# An antibody Fv against a Planctomycetota polymer-forming cytoskeletal protein

This site on a polymer-forming cytoskeletal protein from a Planctomycetota bacterium crowds acidic and basic side chains onto neighbouring strands and loops. A binder has to accommodate both charges while finding surface to pack against.

Target: MSRFLALLALGVAGTMVSAGDLRIDGRLELKVDDNGEVRKNGRLVAKFDKNGEIRVSGRLVGKIESDGDIRESGRLVAKVSNNGEVRRNGSLLGRIETDGDVRKDGKLIGKGAGIDRRHLAVLMFTDLVPWR

Starting Fv: VH: EVQLQESGPSLVKPSQTLSLTCSVTGDSITSLDWSWIRKFPGNKLEYMGYISSEGTTTYHPSLKSRISITRDTSKNQHYLQLSSVTTEDTATYYCANRNSDYWGEGTLVTVSA VL: DIVLTQSPATLSVTPGDSVSLSCRASQSVVGFFHWYQQKSHESPRLLIKYADESESGIPSRFSGSGSGTDFTLSINSVETEDFGMYFCQQLYGLPATFGGGTKLEIK

A model of the two together, with the target as the first chain:
């Protein structure tokens, strides 16, 4: 994907990794671009590196493993499964659906079409990126 | 430009299965989530359910025992089946993408003996 | 289910009038809320998304406001092409639900 459907499809599909908007309570809060840069009101607040590392102000704050484990200094803080469930210590925190809808207890707590499911899990279900 | 078109019978007898097709052009059905919505006489709209880009389904709880939404990616079509219909299922049926910014033209289905 | 109650059921106006349509939710839907227009013999058309953002191509005379439980669609200076049905929708809770509609008709 990340490769083609470029311009009219803001909100996304093609050869380029899509940028996406994260909305909380219907309000646009963050933008995540195809380089993994996370911005709030134009200010860079985090970067998701391609190797899974998560940076805030240049500092390594955590890492997303290829199996969906999200770690802070080696400690598991959440896991995002292939079915979109996000858990910590076995407890279900919420679910990230295929269209980027993020739900907890059936309620839409975030909407992030075009954002990588693992990035959404970090932003919505961990404290690794203080953007709120 | 994404376009959707419903097709199927306009008259169905009670107790039969209502079967409708949504034909999609302008995009692959594997790139979006696709839904069925119906409008009853009296202008009440009901979100019936959707099929995700990965093929999983979510249905309105009141319809869950009678509804099936499926797809054929090779034909770029998705389908609604509603079993055991009654006259209360008379409505105009629309297909749409899940975000509801693309809608089909709608097809009136009357359930009558 | 989250119930959306639209009022008034019918609104009779003369072209050029400015109007407001109301939608009230049975519980908070925060800002996950849309407005649709449906003219005679047409499909629904998304007008306002997320309570206050106009969909691309929607005339500026349409605007939305509200959050939580109380939402308003405003039409400044109604034009003849604006007559038809208007529906609200919430997407906060499952299932997504619609209001019963307001018919905007010529006086």
């Amino acid at each position: 994907m990340s490769r083609f459907l470029a311009l009219l499809a803001l909100g996304v599909a093609g050869t380029m990794v899509s940028a996406g908007d994260l909305r909380i309570d219907g309000r646009l809060e963050l933008k995540v671009d195809d380089n993994g840069e996370v911005r709030k009101n134009g200010r860079l607040v985090a970067k998701f590196d391609k190797n899974g590392e998560i940076r805030v102000s240049g500092r390594l704050v955590g890492k997303i493993e290829s199996d969906g484990d999200i770690r802070e200094s080696g400690r598991l803080v959440a896991k995002v499964s292939n079915n979109g469930e996000v858990r910590r210590n076995g407890s279900l925190l919420g679910r990230i659906e295929t269209d980027g809808d993020v739900r907890k207890d059936g309620k839409l707590i975030g909407k992030g079409a075009g954002i990588d499911r693992r990035h959404l899990a970090v932003l919505m279900f961990t404290d690794l990126v203080p953007w709120r | 430009e994404v376009q959707l078109q419903e097709s199927g019978p306009s008259l169905v007898k009670p107790s039969q299965t209502l079967s409708l097709t949504c034909s999609v052009t302008g995009d692959s059905i594997t790139s979006l989530d696709w839904s069925w919505i119906r409008k009853f006489p009296g202008n009440k709209l009901e979100y019936m359910g959707y099929i995700s880009s990965e093929g999983t389904t979510t249905y309105h709880p009141s319809l869950k025992s009678r509804i099936s939404i499926t797809r054929d990616t090779s034909k770029n079509q998705h389908y609604l089946q509603l079993s055991s219909v009654t006259t209360e299922d008379t409505a105009t049926y629309y297909c749409a993408n899940r975000n509801s910014d693309y809608w089909g033209e709608g097809t009136l289905v009357t359930v009558s003996a | 289910d989250i119930v959306l109650t639209q009022s008034p059921a019918t609104l009779s106006v003369t072209p050029g009038d400015s109007v407001s349509l109301s939608c009230r939710a049975s519980q908070s839907v925060v800002g996950f809320f849309h407005w649709y227009q449906q003219k005679s013999h047409e499909s629904p058309r998304l007008l306002i998304k997320y309570a206050d953002e106009s969909e691309s191509g929607i005339p500026s005379r349409f605007s939305g406001s509200g959050s939580g439980t109380d939402f308003t669609l405003s039409i400044n200076s109604v034009e003849t092409e604006d007559f038809g049905m208007y529906f609200c929708q919430q997407l906060y809770g499952l299932p997504a639900t619609f209001g019963g509609g307001t018919k905007l008709e010529i006086k």

All structures were predicted, and each substitution's effect was inferred from the modelled interface rather than measured. Numbering runs sequentially along each chain, not by an antibody scheme. Each mutant was built on and compared with the incumbent, the best design so far.

## 1. VL tyrosine 92 to alanine

VL Tyr92 packed on target Lys107 and Leu108 and made backbone hydrogen bonds to target Arg103 and Leu108. The mutant was far less likely to bind, by the model, and had no reliable pose. The ring may have supported those backbone bonds.

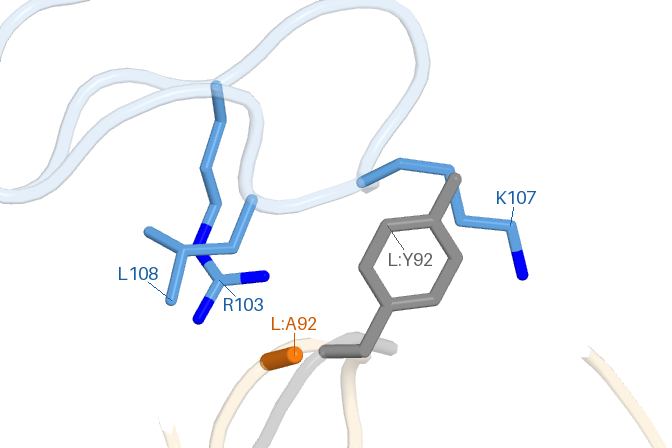
VL Tyr92 (old side chain, gray) to alanine (new, orange), overlaid on the earlier pose, with target Arg103, Lys107 and Leu108 (blue). Only one of the repeated predictions is pictured each time, with dashes for its possible hydrogen bonds; the description keeps to bonds found in a majority of the models.

## 2. VH arginine 98 to lysine

VH Arg98 formed salt bridges with target Glu97, Asp99 and Asp101, close to the like-charged target Arg103. The model rated lysine more likely to bind, and it was kept. The salt bridges survived, the Arg103 approach disappeared, and nearby hydrogen bonds rearranged, with VH Tyr50 reaching target Glu97. A compact ammonium group may fit this acidic cluster better than a broad guanidinium.

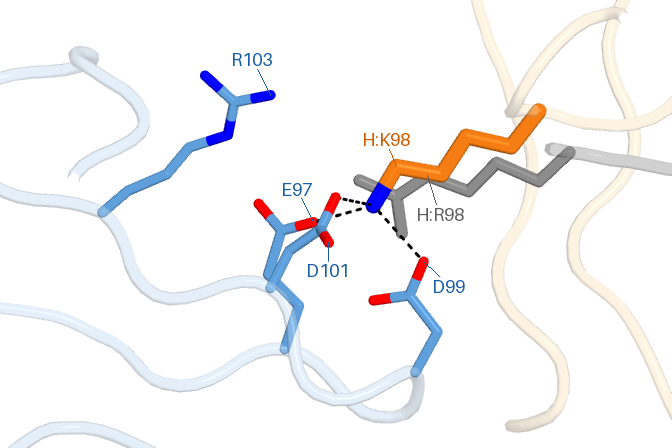
VH Arg98 to lysine, with target Glu97, Asp99, Asp101 and Arg103.

## 3. VH aspartate 33 to serine and VL phenylalanine 32 to tryptophan

VH Asp33 lay near the like-charged target Asp99, while VL Phe32 packed on target Asp25, Gly26, Leu108 and Lys111. Predicted binding became less likely, and the pair was dropped. Serine only grazed Asp99, whereas tryptophan spread across more of the target. This mutant alone could not apportion the loss.

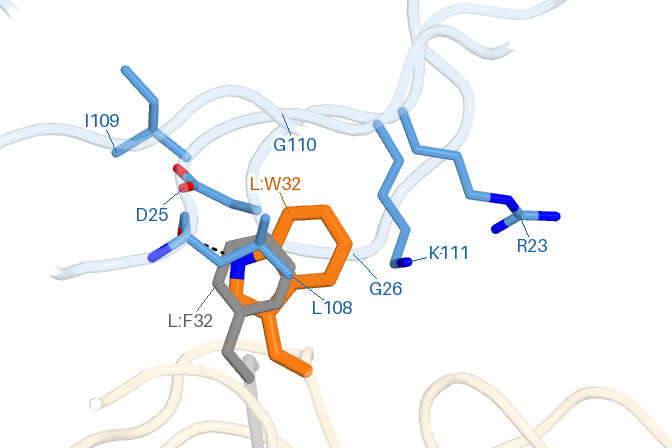
VL Phe32 to tryptophan, with target Arg23, Asp25, Gly26 and Leu108 through Lys111.

## 4. VH glutamate 54 to glutamine

VH Glu54 rested on target Thr98. Glutamine left the Fv far less likely to bind, by the model, with no dependable placement. The two are similar in size, so charge may matter, though the Thr98 contact does not explain why.

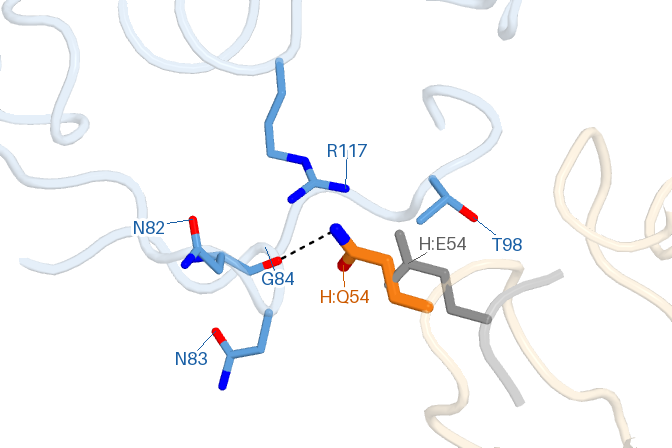
VH Glu54 to glutamine, with target Asn82, Asn83, Gly84, Thr98 and Arg117.

## 5. VH aspartate 33 to glycine

VH Asp33 faced the negative charge of target Asp99. The modelled likelihood of binding fell sharply, and the pose became uncertain. Any relief from repulsion was perhaps outweighed by an empty space or a looser loop.

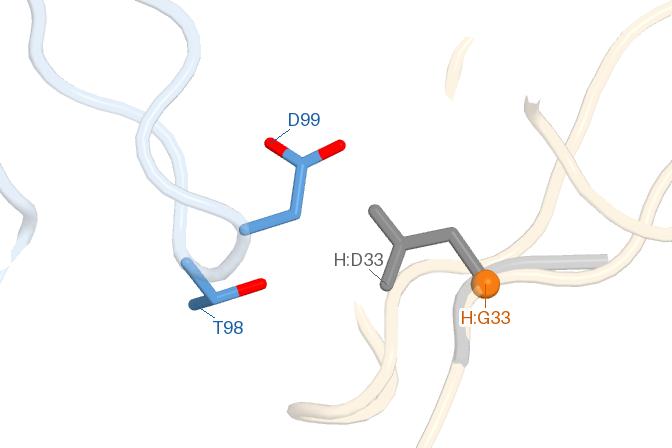
VH Asp33 to glycine, overlaid on the earlier pose, with target Thr98 and Asp99.

## 6. VL glutamate 53 to tryptophan

VL Glu53 formed a salt bridge with target Arg23. By the model, this mutant was much less likely to bind, and no trustworthy complex emerged. Losing the charge pair, adding a bulky ring, or both could be responsible.

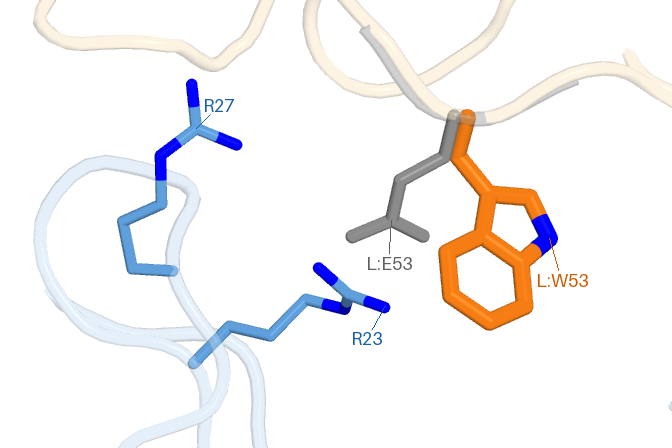
VL Glu53 to tryptophan, overlaid on the earlier pose, with target Arg23 and Arg27.

## 7. VH leucine 32 to phenylalanine and VH asparagine 99 to threonine

VH Leu32 had no consistent target contact, and VH Asn99 hydrogen-bonded to target Lys111. The model found the mutant about as likely to bind, so the incumbent stayed. Phenylalanine found no steady partner and threonine only brushed Lys111. Gains elsewhere, including a salt bridge from VH Glu54 to target Arg117, may have offset the lost bond.

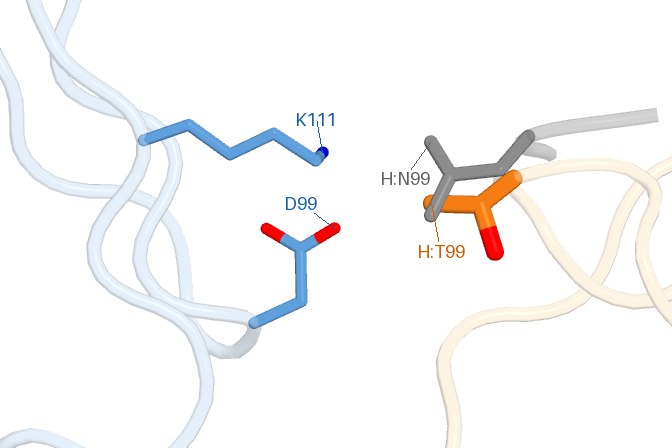
VH Asn99 to threonine, with target Asp99 and Lys111.

## 8. VL leucine 91 to tyrosine

VL Leu91 packed against target Lys111. Binding became far less likely in the model. Tyrosine gave up that packing and made a backbone hydrogen bond to target Arg103. The contacts hardly explain so large a drop, though the ring may be too bulky here.

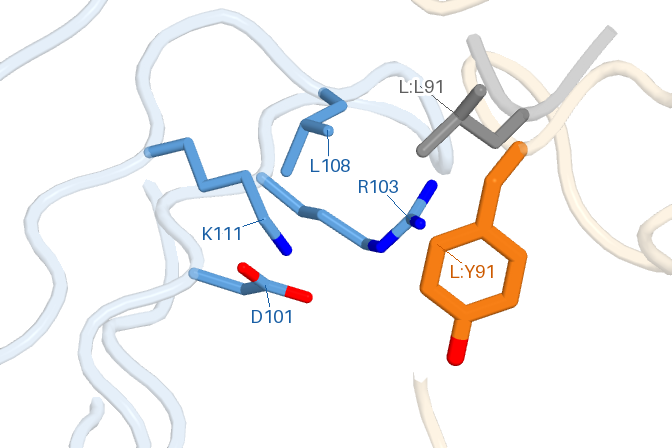
VL Leu91 to tyrosine, with target Asp101, Arg103, Leu108 and Lys111.

## 9. VH aspartate 33 to asparagine

VH Asp33 still sat beside target Asp99. The amide was less likely to bind, by the model, and was discarded. Asparagine packed on Asp99, while VL Leu91 lost touch with target Lys111. Removing the like charge was apparently not enough.

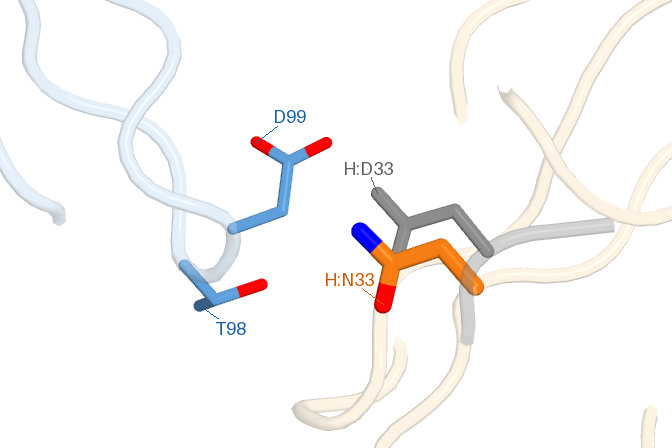
VH Asp33 to asparagine, with target Thr98 and Asp99.

## 10. VH tyrosine 50 to aspartate and VL leucine 91 to glutamate

VH Tyr50 hydrogen-bonded to target Glu97, and VL Leu91 lay against target Lys111. The model judged the pair far less likely to bind and could not place the Fv reliably. Aspartate might repel Glu97, and glutamate might be costly to bury, but their effects were not separated.

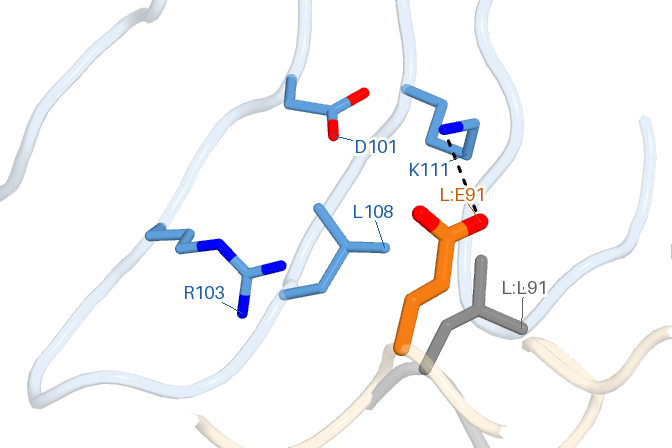
VL Leu91 to glutamate, with target Asp101, Arg103, Leu108 and Lys111.

## 11. VL phenylalanine 32 to tryptophan

VL Phe32 covered target Asp25, Gly26, Leu108 and Lys111. This mutant was more likely to bind, by the model, and became the incumbent. Tryptophan added packing on target Arg23, Ile24, Ile109 and Gly110 and a hydrogen bond to the Leu108 backbone, although VL Leu91 left Lys111. Glycines expose flat backbone, which probably suits a broad indole. The result also implicated VH Ser33 in mutant 3's decline.

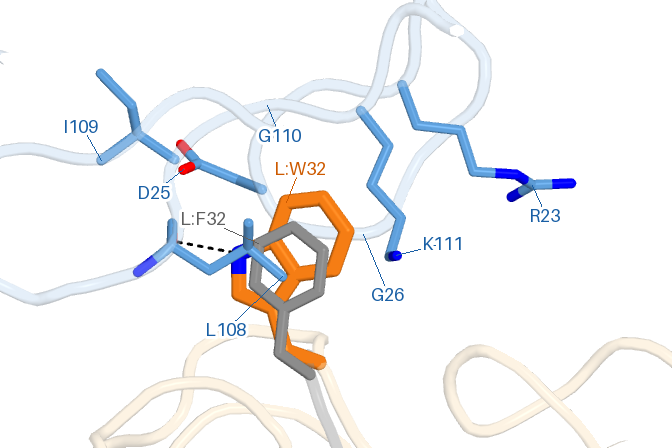
VL Phe32 to tryptophan, with target Arg23, Asp25, Gly26 and Leu108 through Lys111.

## 12. VL tyrosine 92 to aspartate

VL Tyr92 lay on target Lys107 and Leu108, with backbone bonds to Arg103 and Leu108. Aspartate made predicted binding much less likely and left the pose unresolved. As with alanine, the missing ring seems the likeliest cause, and an acid near Lys107 did not compensate.

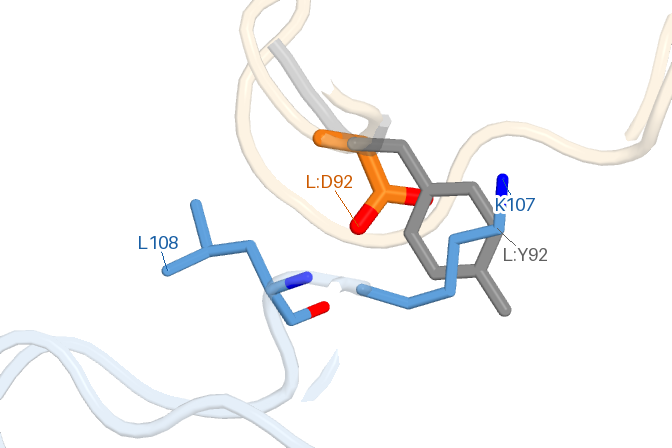
VL Tyr92 to aspartate, overlaid on the earlier pose, with target Lys107 and Leu108.

## 13. VL tyrosine 92 to aspartate and VL leucine 94 to tyrosine

VL Tyr92 held the target strand at Lys107 and Leu108, and VL Leu94 packed on target Arg103. The pair was far less likely to bind, by the model, and had no convincing pose. Aspartate alone had caused a large drop, so Tyr94 could be judged only as failing to rescue it.

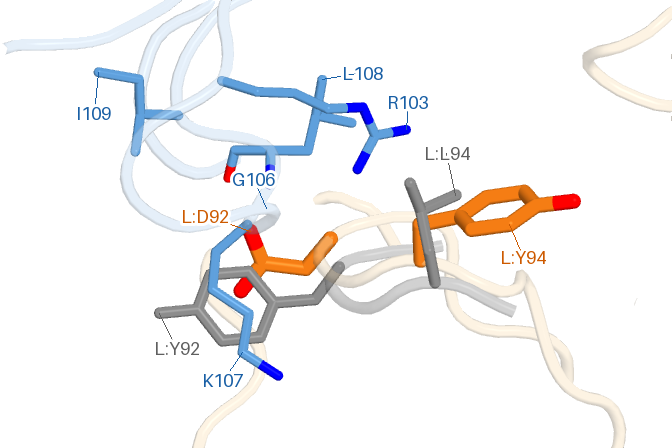
VL Tyr92 to aspartate and Leu94 to tyrosine, overlaid on the earlier pose, with target Arg103 and Gly106 through Ile109.

## 14. VH aspartate 33 to tyrosine and VL valine 30 to alanine

VH Asp33 neighboured target Asp99, and VL Val30 packed on target Asp25. The model considered the mutant more likely to bind, and both substitutions were carried forward. Tyrosine packed on Asp99 and hydrogen-bonded to its backbone and to target Thr98, while alanine kept the Asp25 contact. VL Tyr92 lost its Arg103 bond, among other shifts. Tyrosine may engage this loop more fully than smaller residues could, but neither substitution was tested alone.

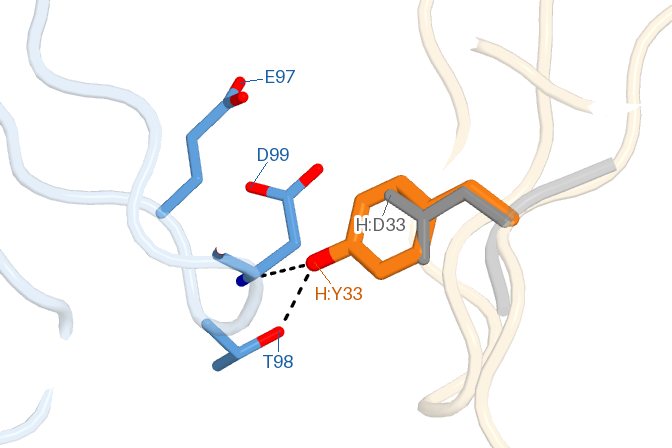
VH Asp33 to tyrosine, with target Glu97, Thr98 and Asp99.

## 15. VH leucine 32 to tyrosine

VH Leu32 made no lasting contact with the target. The predicted likelihood of binding was essentially unchanged, and the incumbent remained. Tyrosine found no steady partner either, suggesting that this position lies outside the interface.

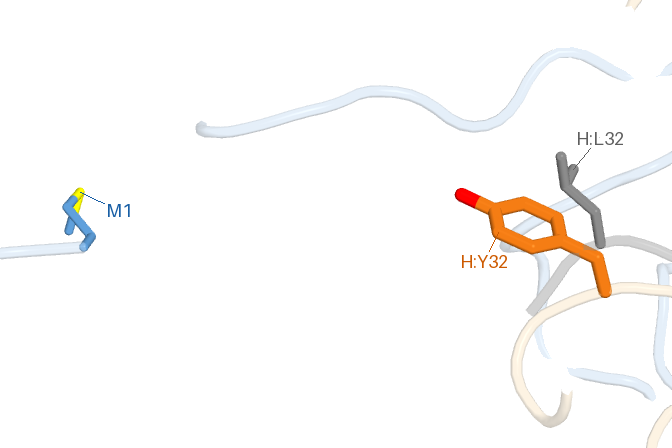
VH Leu32 to tyrosine, with target Met1.

## 16. VL glycine 31 to leucine

VL Gly31 shared a backbone hydrogen bond with target Asp25. With leucine the Fv was more likely to bind, by the model, and the substitution was kept. The bond persisted and the side chain packed on target Gly26 and Arg27, while VL Trp32 slipped off target Ile24. Leucine probably covered surface that glycine had left bare.

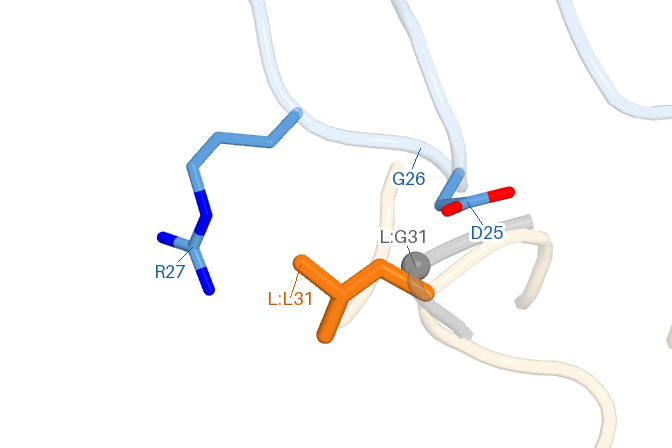
VL Gly31 to leucine, with target Asp25, Gly26 and Arg27.

## The resulting design

Mutant 16 was the best overall, carrying VH Tyr33 and Lys98 with VL Ala30, Leu31 and Trp32. It was far more likely to bind than the starting Fv, by the model, and its predicted interface was confident.

Final Fv: VH: EVQLQESGPSLVKPSQTLSLTCSVTGDSITSLYWSWIRKFPGNKLEYMGYISSEGTTTYHPSLKSRISITRDTSKNQHYLQLSSVTTEDTATYYCANKNSDYWGEGTLVTVSA VL: DIVLTQSPATLSVTPGDSVSLSCRASQSVALWFHWYQQKSHESPRLLIKYADESESGIPSRFSGSGSGTDFTLSINSVETEDFGMYFCQQLYGLPATFGGGTKLEIK

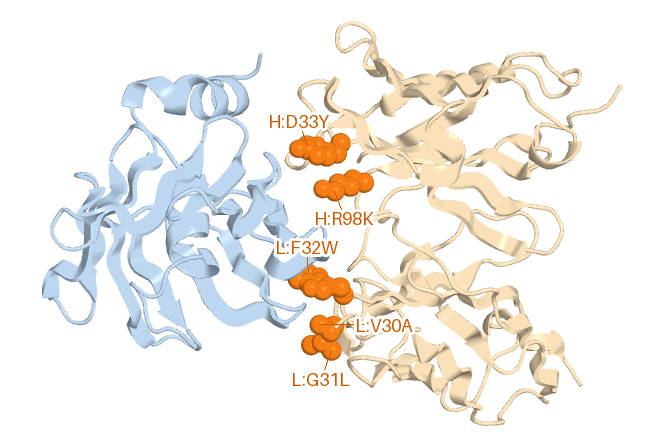
The final complex, with the target pale blue, the Fv pale orange and side chains that differ from the start as orange spheres.

## What the target wants

At the target's acidic cluster of Glu97, Asp99 and Asp101, the predictions favor lysine at VH 98, even though it lay near target Arg103 again in the final complex. Around it, VH Tyr50, Glu54 and Tyr33 supplied hydrogen bonds to target Glu97 and Thr98.

Over target Asp25 to Arg27 and Lys107 to Lys111, they favor broad packing alongside backbone hydrogen bonds: leucine at VL 31, tryptophan at VL 32 and tyrosine at VL 92. They also favor keeping leucine at VL 91 and glutamate at VL 53, opposite target Arg23.

The modelled outcomes argue against small residues at VL 92, glycine, serine or asparagine at VH 33, glutamine at VH 54, tyrosine at VL 91, tryptophan at VL 53, and acids placed together at VH 50 and VL 91.